Side-chain substitutions in a minibinder against a DeoR/GlpR family regulator

A tyrosine stands on a helix of the target, with leucines and lysines around it. The target is a DeoR/GlpR family DNA-binding transcription regulator from Erysipelotrichaceae, possibly a single domain of it, and the binder is a helical minibinder of 71 residues.

Target sequence: MSIRNIHFLDPGSTTLALAKYLPLKKGLTIVTNSLAIAQLVSDMKHDLIFTGGRLQKKGKAFVGAFTANNIDAIQIDTVFMGCDGFLNTDGPTTFSFEEVLIKQHVIKKASQKILLCDASKFEKTGTYTFASFKDYDVLITNPVSNKEKEFVKDVKEVIYVNADQ

Starting binder: MSREERRAYIRAAYALRFFVGDDDDFDDFLAWLRRQFPEVYGETVDDDDDVLDFLAEIADRDPDLLERLAD

Folding the sequences together gives this model.
């Protein structure tokens, strides 16, 4: 019967690329606070829940209490989330104070949590830690050194994608 | 497309396995995808990474083809 398949897409270059593949899928509900992802999905046959709220123009994402309150009203099956780095941390971080609140609300509402980061994030540390690596079921990233693989050992499954063609 | 953009599309292609709403096997999705591009994937293509790499290329370069596959 009708199975809820509610996916939250966090703002970011990888999640925007992911959204471009969504015509290949059917029967999804997409939730996002990203202006770009919402605009893209609005032309598709999927249901869209656009959180809205106060626009942070530099990131083109919606933040603040209205955004957080709307997220709290939704049960989320899977979140696809980015970050700004995690060198020498016990979880992903962001440089954006305003994004911390939103990411924390999404993480609390999501059953499955997927982190999407490029290899440069292994060399960076943002200002604010917003989660533990143990909270994440999957990390999808690029190949890194064996030493760097230890940074994310607490994630349940790590997929290292070779994309150097 | 820049190297970083290409890498983002390929990471995103791997994430598609987590959008399966029914009990669709990811291998079934890749098999279906191979059937959509027979001129590229021949009968002896054994590497799923090559399939996903090709998908990443069309997602940026040929959005009309991707939309037609959705029909």
């Amino acid at each position: 019967m009708s199975i809820r398949n509610i996916h939250f897409l966090d703002p970011g270059s990888t999640t925007l690329a992911l959204a471009k593949y969504l015509p290949l899928k059917k029967g999804l509900t997409i939730v996002t606070n990203s202006l770009a992802i919402a605009q893209l999905v609005s032309d598709m046959k999927h249901d869209l829940i656009f959180t809205g709220g106060r626009l942070q123009k530099k990131g083109k994402a919606f933040v603040g209490a209205f955004t957080a309150n709307n997220i709290d009203a939704i049960q989320i099956d899977t979140v696809f989330m980015g970050c700004d780095g995690f060198l020498n941390t016990d979880g992903p971080t962001t440089f954006s104070f305003e994004e911390v609140l939103i990411k924390q609300h999404v993480i609390k509402k999501a059953s499955q949590k997927i982190l999407l980061c490029d290899a440069s994030k292994f060399e960076k540390t943002g200002t604010y830690t917003f989660a533990s690596f143990k909270d994440y079921d999957v990390l999808i990233t690029n190949p890194v050194s064996n030493k760097e693989k230890e940074f994310v050992k607490d994630v349940k499954e790590v997929i290292y994608v070779n994309a150097d063609q | 497309m820049s190297r970083e953009e290409r890498r983002a599309y390929i990471r995103a292609a791997y994430a598609l396995r987590f959008f399966v709403g029914d009990d669709d096997d990811f291998d079934d999705f890749l098999a279906w995808l191979r059937r959509q591009f027979p001129e590229v994937y021949g009968e002896t293509v054994d590497d799923d990474d090559d399939v996903l790499d090709f998908l990443a290329e069309i997602a940026d370069r040929d959005p009309d083809l991707l939309e037609r596959l959705a029909d």

All structures and effects on binding here are computed from a model's assessment of the interface, not measured. Each trial alters the parent sequence, meaning the best design up to that point, and is compared with it.

1. Is R6Q predicted to damage the interface? Yes, binding likely suffers badly. Arg6, on the binder's first helix, only brushes the target's Ala163 and Gln165, yet with glutamine there the binder can no longer be placed reliably. The substitution removes a positive charge, but such light contacts do not explain so large a loss. Arg6 stays.

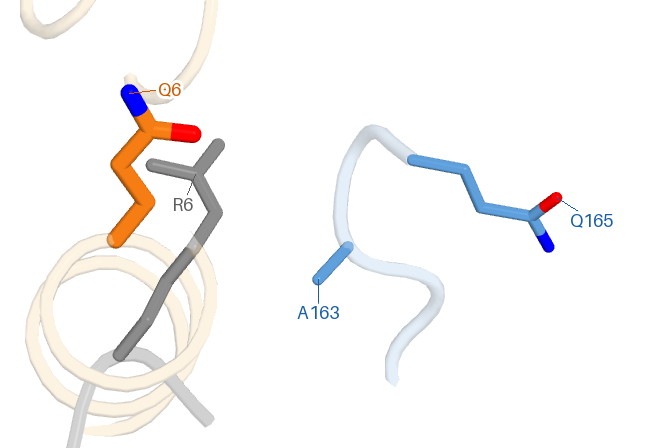
R6Q beside the target's Ala163 and Gln165, with the old side chain gray, the new one orange and target residues blue. Dashes in these pictures mark polar contacts in a single prediction; the discussion ignores those that don't recur across predictions.

2. What is the predicted effect of D49A, E67A, L69F and A70N on binding? Positive. On the binder's fourth helix, Ala70 hardly reaches the target, whereas Asn70 hydrogen-bonds to the backbone of target Pro23 and Leu24 and rests against target Lys26, with a backbone hydrogen bond there too. Binder Ala67 comes just within reach of target Pro23, Phe69 keeps the old leucine's contact with target Leu24, and position 49, on the third helix, has no lasting contact either way. The asparagine's amide is a plausible contributor, but the substitutions are not tested separately. All four enter the parent sequence.

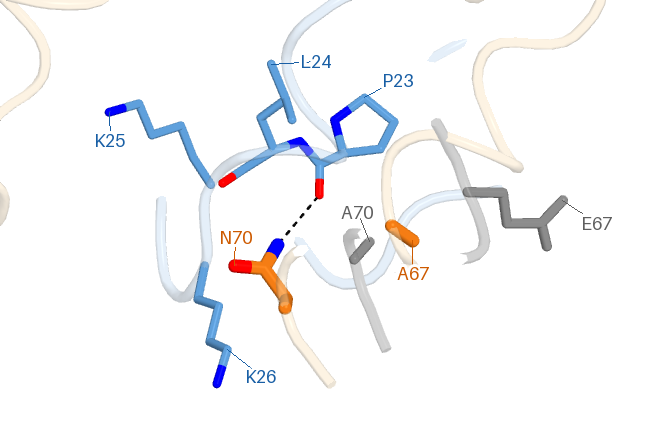
A70N and E67A with the target's Pro23, Leu24, Lys25 and Lys26.

3. Would Y9R, I10L, F18Y and A67E strengthen the binder's modelled grip? No, they are predicted to weaken it greatly. Tyr9, on the binder's first helix, lies against target Ala17, Lys20 and Tyr21 and hydrogen-bonds to the lysine. Arg9 gives this up and sets a positive charge near that same lysine. Binder Leu10 still meets target Ala163, Tyr18 keeps most of the phenylalanine's hydrophobic neighbours, and Glu67 remains marginal. Lost packing and charge repulsion at position 9 may account for much of the damage, though the group does not isolate them. None is kept.

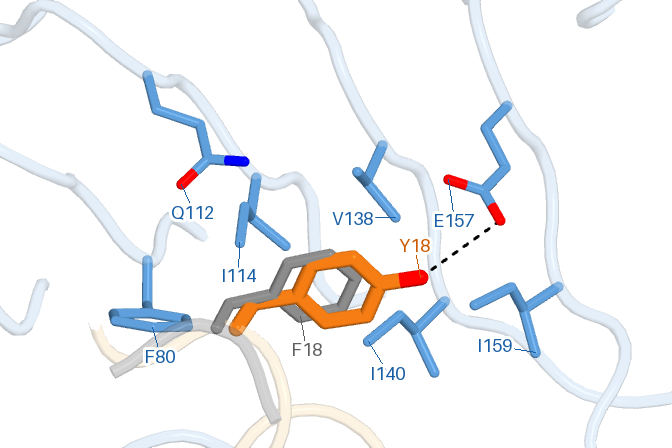
F18Y among target residues including Phe80, Ile114, Val138 and Ile140.

4. What binding outcome is expected for A59L relative to the parent sequence? It is likely much impaired. Ala59, on the binder's third helix, fits against target Lys20 and Tyr21, while the larger leucine only grazes Tyr21. Binder Phe26 and Phe29 now meet target Leu24, and binder Asn70 loses its hydrogen bond to that residue's backbone. The shift suggests that leucine finds too little room and displaces the binder. Ala59 stays.

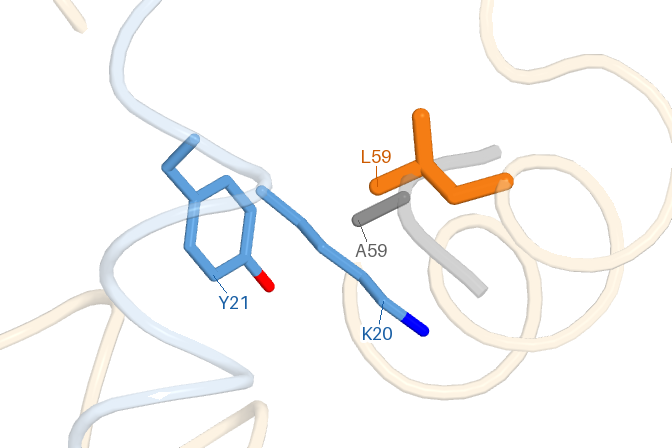
A59L with the target's Lys20 and Tyr21.

5. What would you expect from applying I10F, R17G, A59L and P63M? Expect much weaker binding, with no dependable model of the complex. In the parent sequence, Ile10 touches target Ala163, Arg17 skims target Glu157 and Ile159, and both Ala59 and Pro63 meet target Lys20. A59L is already unfavorable alone, and glycine may loosen the binder's first helix, but each substitution's share is unknown. The set is discarded.

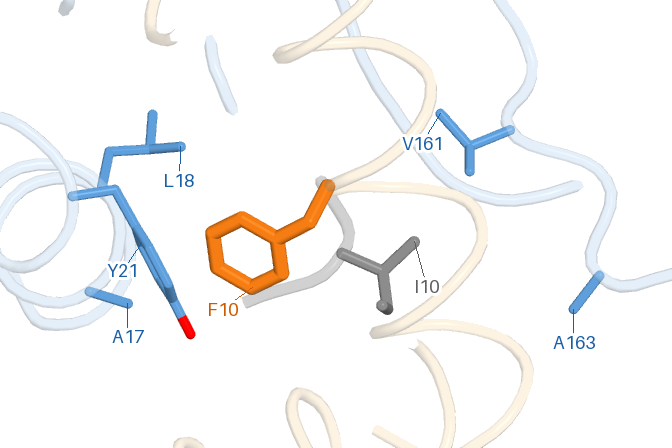
I10F with the target's Ala17, Leu18, Tyr21, Val161 and Ala163.

6. Does L16Y harm the modelled interface? Yes, binding likely suffers severely. Leu16, on the binder's first helix, nestles among target Leu18, Tyr21 and Lys25, and with tyrosine in its place no trustworthy bound arrangement emerges. This space probably suits leucine's particular shape, which a rigid ring with a polar tip cannot copy. Leu16 is retained.

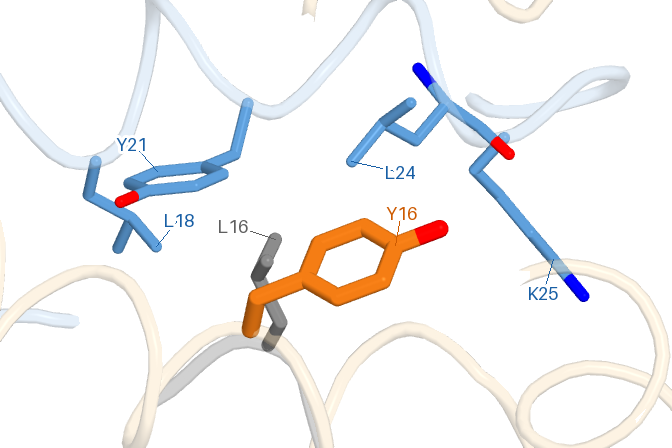
L16Y with the target's Leu18, Tyr21, Leu24 and Lys25.

7. In brief, what is the computed effect of R7E, Y9F, I10F and P63W on binding? Strongly negative, and the binder's placement becomes uncertain. On its first helix, Arg7, which lies against target Asn142, reverses charge; Tyr9 loses the hydroxyl suited to bonding with target Lys20; and Ile10 grows into a ring beside target Ala163. On its fourth helix, bulky tryptophan replaces the proline next to target Lys20. Any of these could contribute, and none is carried forward.

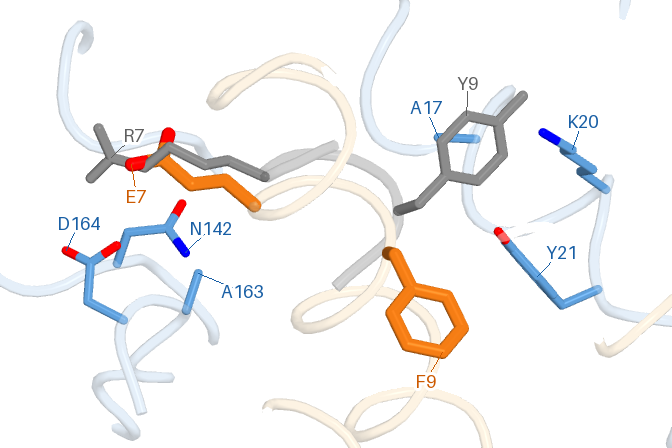
Y9F and R7E with target residues including Lys20, Tyr21, Asn142 and Asp164.

8. Would Y9Q, I10T, A56L and L66F tighten the predicted hold on the target? No, the modelled hold is far weaker. Binder Gln9 touches and hydrogen-bonds to target Tyr21 but lacks the tyrosine's reach to target Ala17 and Lys20. Binder Thr10 adds contact with target Val161, binder Phe66 adds target Pro23, and binder Leu56 stays peripheral. Meanwhile binder Phe18 parts from target Phe80 and Ile114, and binder Phe19 from target Leu18. Gains at the edges apparently cannot repay lost hydrophobic packing in the middle. The parent sequence stands.

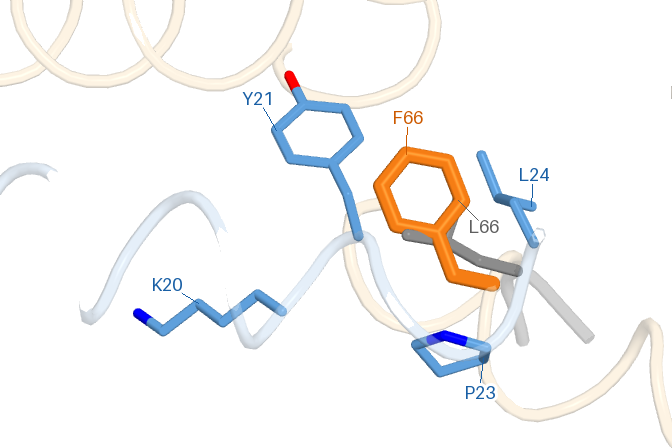
L66F with the target's Lys20, Tyr21, Pro23 and Leu24.

9. How is binding with V20F expected to compare with that of the parent sequence? It is likely improved. Val20, in the loop after the binder's first helix, makes a backbone hydrogen bond to target His7, whereas Phe20 leans on target Leu24. Binder Leu16 also moves its contact from target Lys25 to Leu24, amid other adjustments along the first helix. Fuller burial of that target leucine is a reasonable explanation. V20F joins the parent sequence.

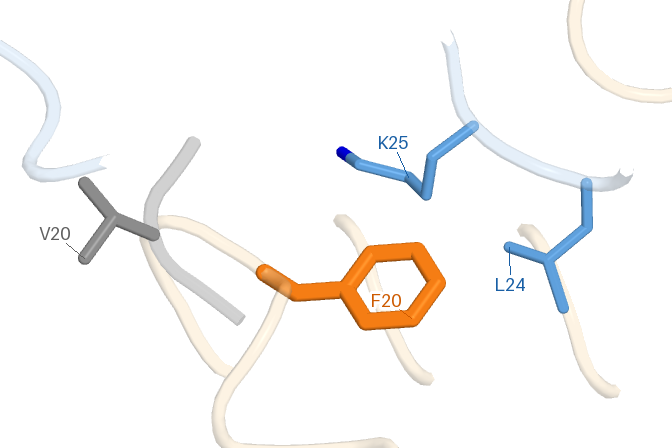
V20F with the target's Leu24 and Lys25, the old binder overlaid on the new pose.

10. What would you expect if P38R were applied? Probably stronger binding, according to the prediction. Neither proline nor arginine at this position in the binder's second helix makes lasting contact with the target. Elsewhere, binder Arg7 gains a hydrogen bond to target Asn142, and binder Tyr14 leaves target Ile159. Removing a proline may steady the helix, but the contacts offer no clear explanation. P38R is carried forward.

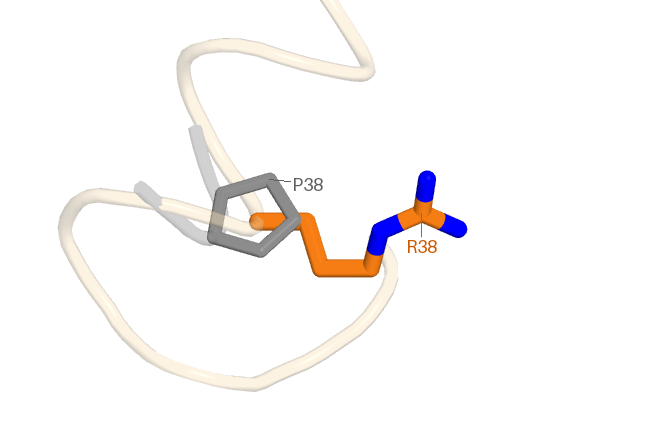
P38R, with no target residue near enough to be drawn.

11. Are R11K, A13R, L16I and L66R predicted to damage the interface? Yes, binding likely suffers greatly. Binder Arg11 hydrogen-bonds to target Thr14 and Asn142, while Lys11, lacking the broad guanidinium group, occupies that region without those bonds. Binder Arg13 still meets target Tyr21, but binder Ile16 loses target Leu18, and binder Arg66 trades target Tyr21 and Leu24 for Pro23. The salt bridges from binder Arg3 and Arg7 to target Asp164 also disappear. Polar and hydrophobic losses coincide, so no single cause can be assigned. All four are dropped.

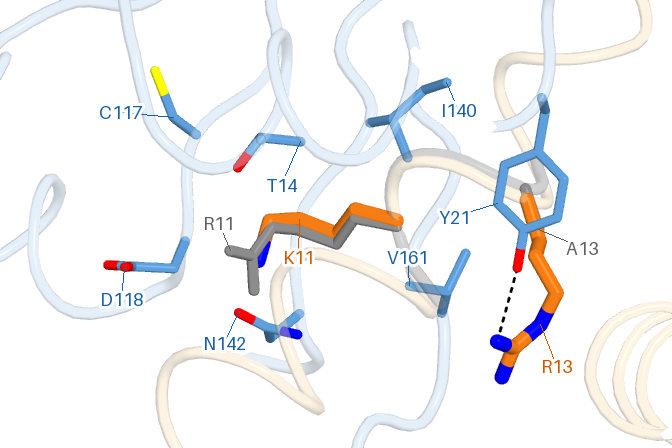
R11K and A13R with target residues including Thr14, Tyr21, Asp118 and Asn142.

12. What, briefly, is the predicted effect of L16M on binding? Strongly negative. Methionine touches the same target residues as leucine: Leu18, Tyr21 and Leu24. Along the same helix, however, binder Arg7 loses its hydrogen bond to target Asn142, and binder Phe18 loses target Gln112. An unbranched, flexible chain may seat the helix differently, although the local contacts do not explain the size of the drop. Leu16 stays.

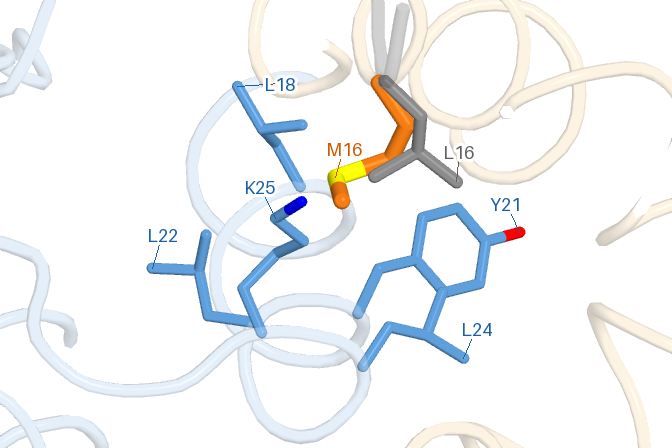
L16M with the target's Leu18, Tyr21, Leu22, Leu24 and Lys25.

13. Would Y14F strengthen the computed grip? No, predicted binding stays roughly where it is. Either ring at this position on the binder's first helix rests on target Ile140 and Val161, suggesting that the hydroxyl adds little on this nonpolar surface. Binder Leu16 loses touch with target Leu18 at no evident cost. The parent sequence keeps Tyr14.

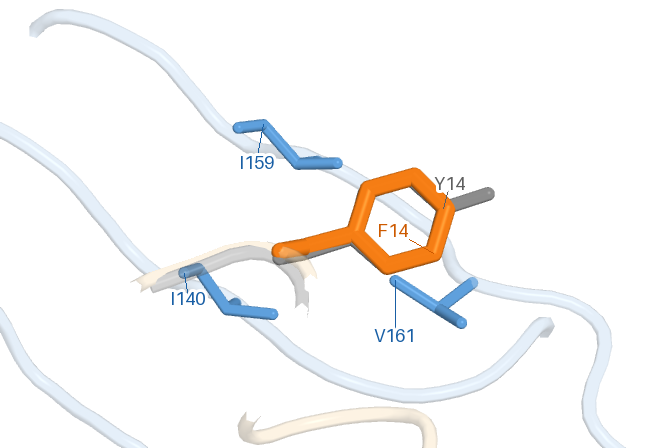
Y14F with the target's Ile140, Ile159 and Val161.

14. What is the expected outcome of Y14Q, L16F, F18L and L55E relative to the parent sequence? Binding is likely far poorer, and the complex cannot be modelled with confidence. The binder loses the rings of Tyr14, over target Ile140 and Val161, and Phe18, against target Phe80, Gln112, Ile114 and Val138. Its Leu16 and Leu55, both touching target Tyr21, become bulkier and charged respectively. Several hydrophobic contacts are presumably disturbed at once, and none of the substitutions is kept.

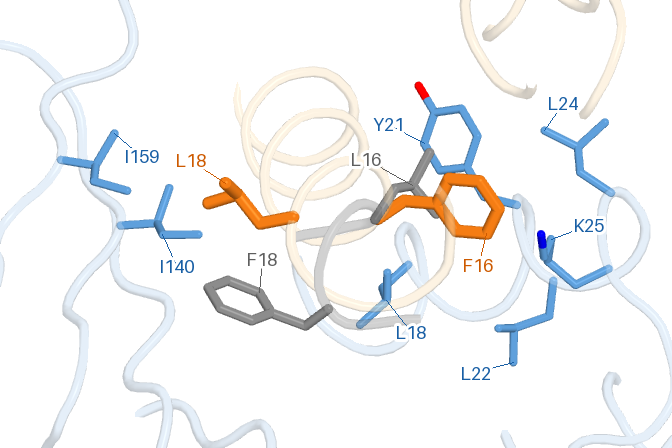
L16F and F18L with target residues including Leu18, Tyr21, Leu24, Ile140 and Ile159.

15. What would you expect of a binder carrying A13G? Expect weaker binding. The methyl group of Ala13, on the binder's first helix, sits against target Tyr21, which glycine scarcely reaches. Binder Arg7 also loses its hydrogen bond to target Asn142. The missing methyl and glycine's poor helix-forming tendency are both plausible causes. Ala13 remains.

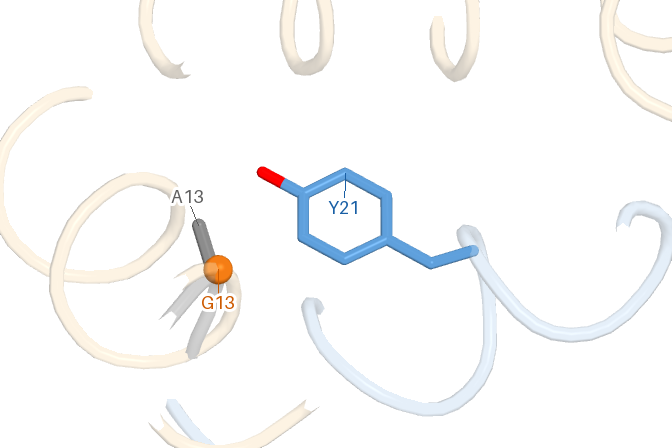
A13G with the target's Tyr21.

16. Does A12R damage the predicted interface? Yes, binding likely suffers heavily. Ala12, on the binder's first helix, is tucked against target Ala17, Leu18 and Tyr21, and the arginine variant has no reliable placement. A long, charged side chain probably cannot fit this close, nonpolar space. Ala12 is kept.

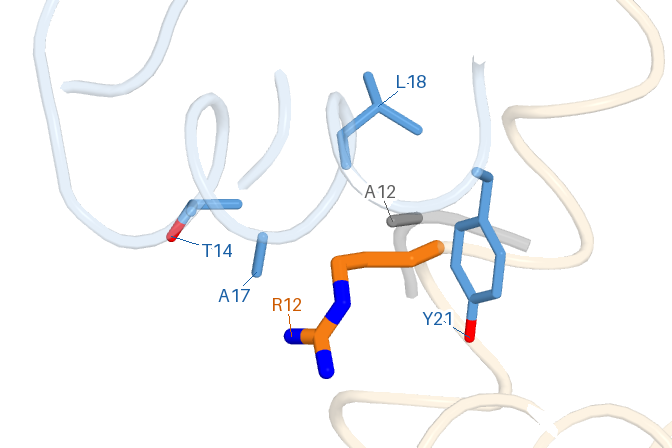
A12R with the target's Thr14, Ala17, Leu18 and Tyr21.

The best design overall comes from trial 10 and carries V20F, P38R, D49A, E67A, L69F and A70N. Its interface is modelled with confidence, and it is predicted to bind far better than the starting binder.

Final binder: MSREERRAYIRAAYALRFFFGDDDDFDDFLAWLRRQFREVYGETVDDDADVLDFLAEIADRDPDLLARFND

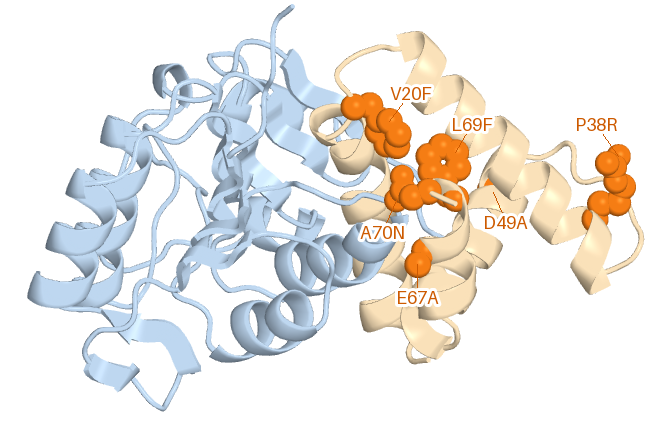
The whole final complex, with the target pale blue, the binder pale orange and side chains that differ from the start as orange spheres.

The predictions favor a binder that fits closely around the target's Tyr21, using small alanines at binder positions 12, 13 and 59, leucine at 16 and, on evidence from grouped substitutions only, tyrosine at 9. Binder Tyr14, Phe18 and Phe19 cover the neighbouring hydrophobic surface, and phenylalanine serves about equally well at 14. Near target Leu24, the predictions favor phenylalanine at binder position 20, along with the set of substitutions that lets Asn70 bond to the target's backbone. At the polar end of the site, the favored design keeps Arg3, Arg7 and Arg11, which between them engage target Asp164, Asn142 and Thr14. Arginine is also preferred at binder positions 6 and 38, for reasons the contacts leave open. The predictions argue against bulk at 12 or 59, glycine at 13 and even a mild replacement for Leu16, and, less certainly, against a positive charge beside target Lys20.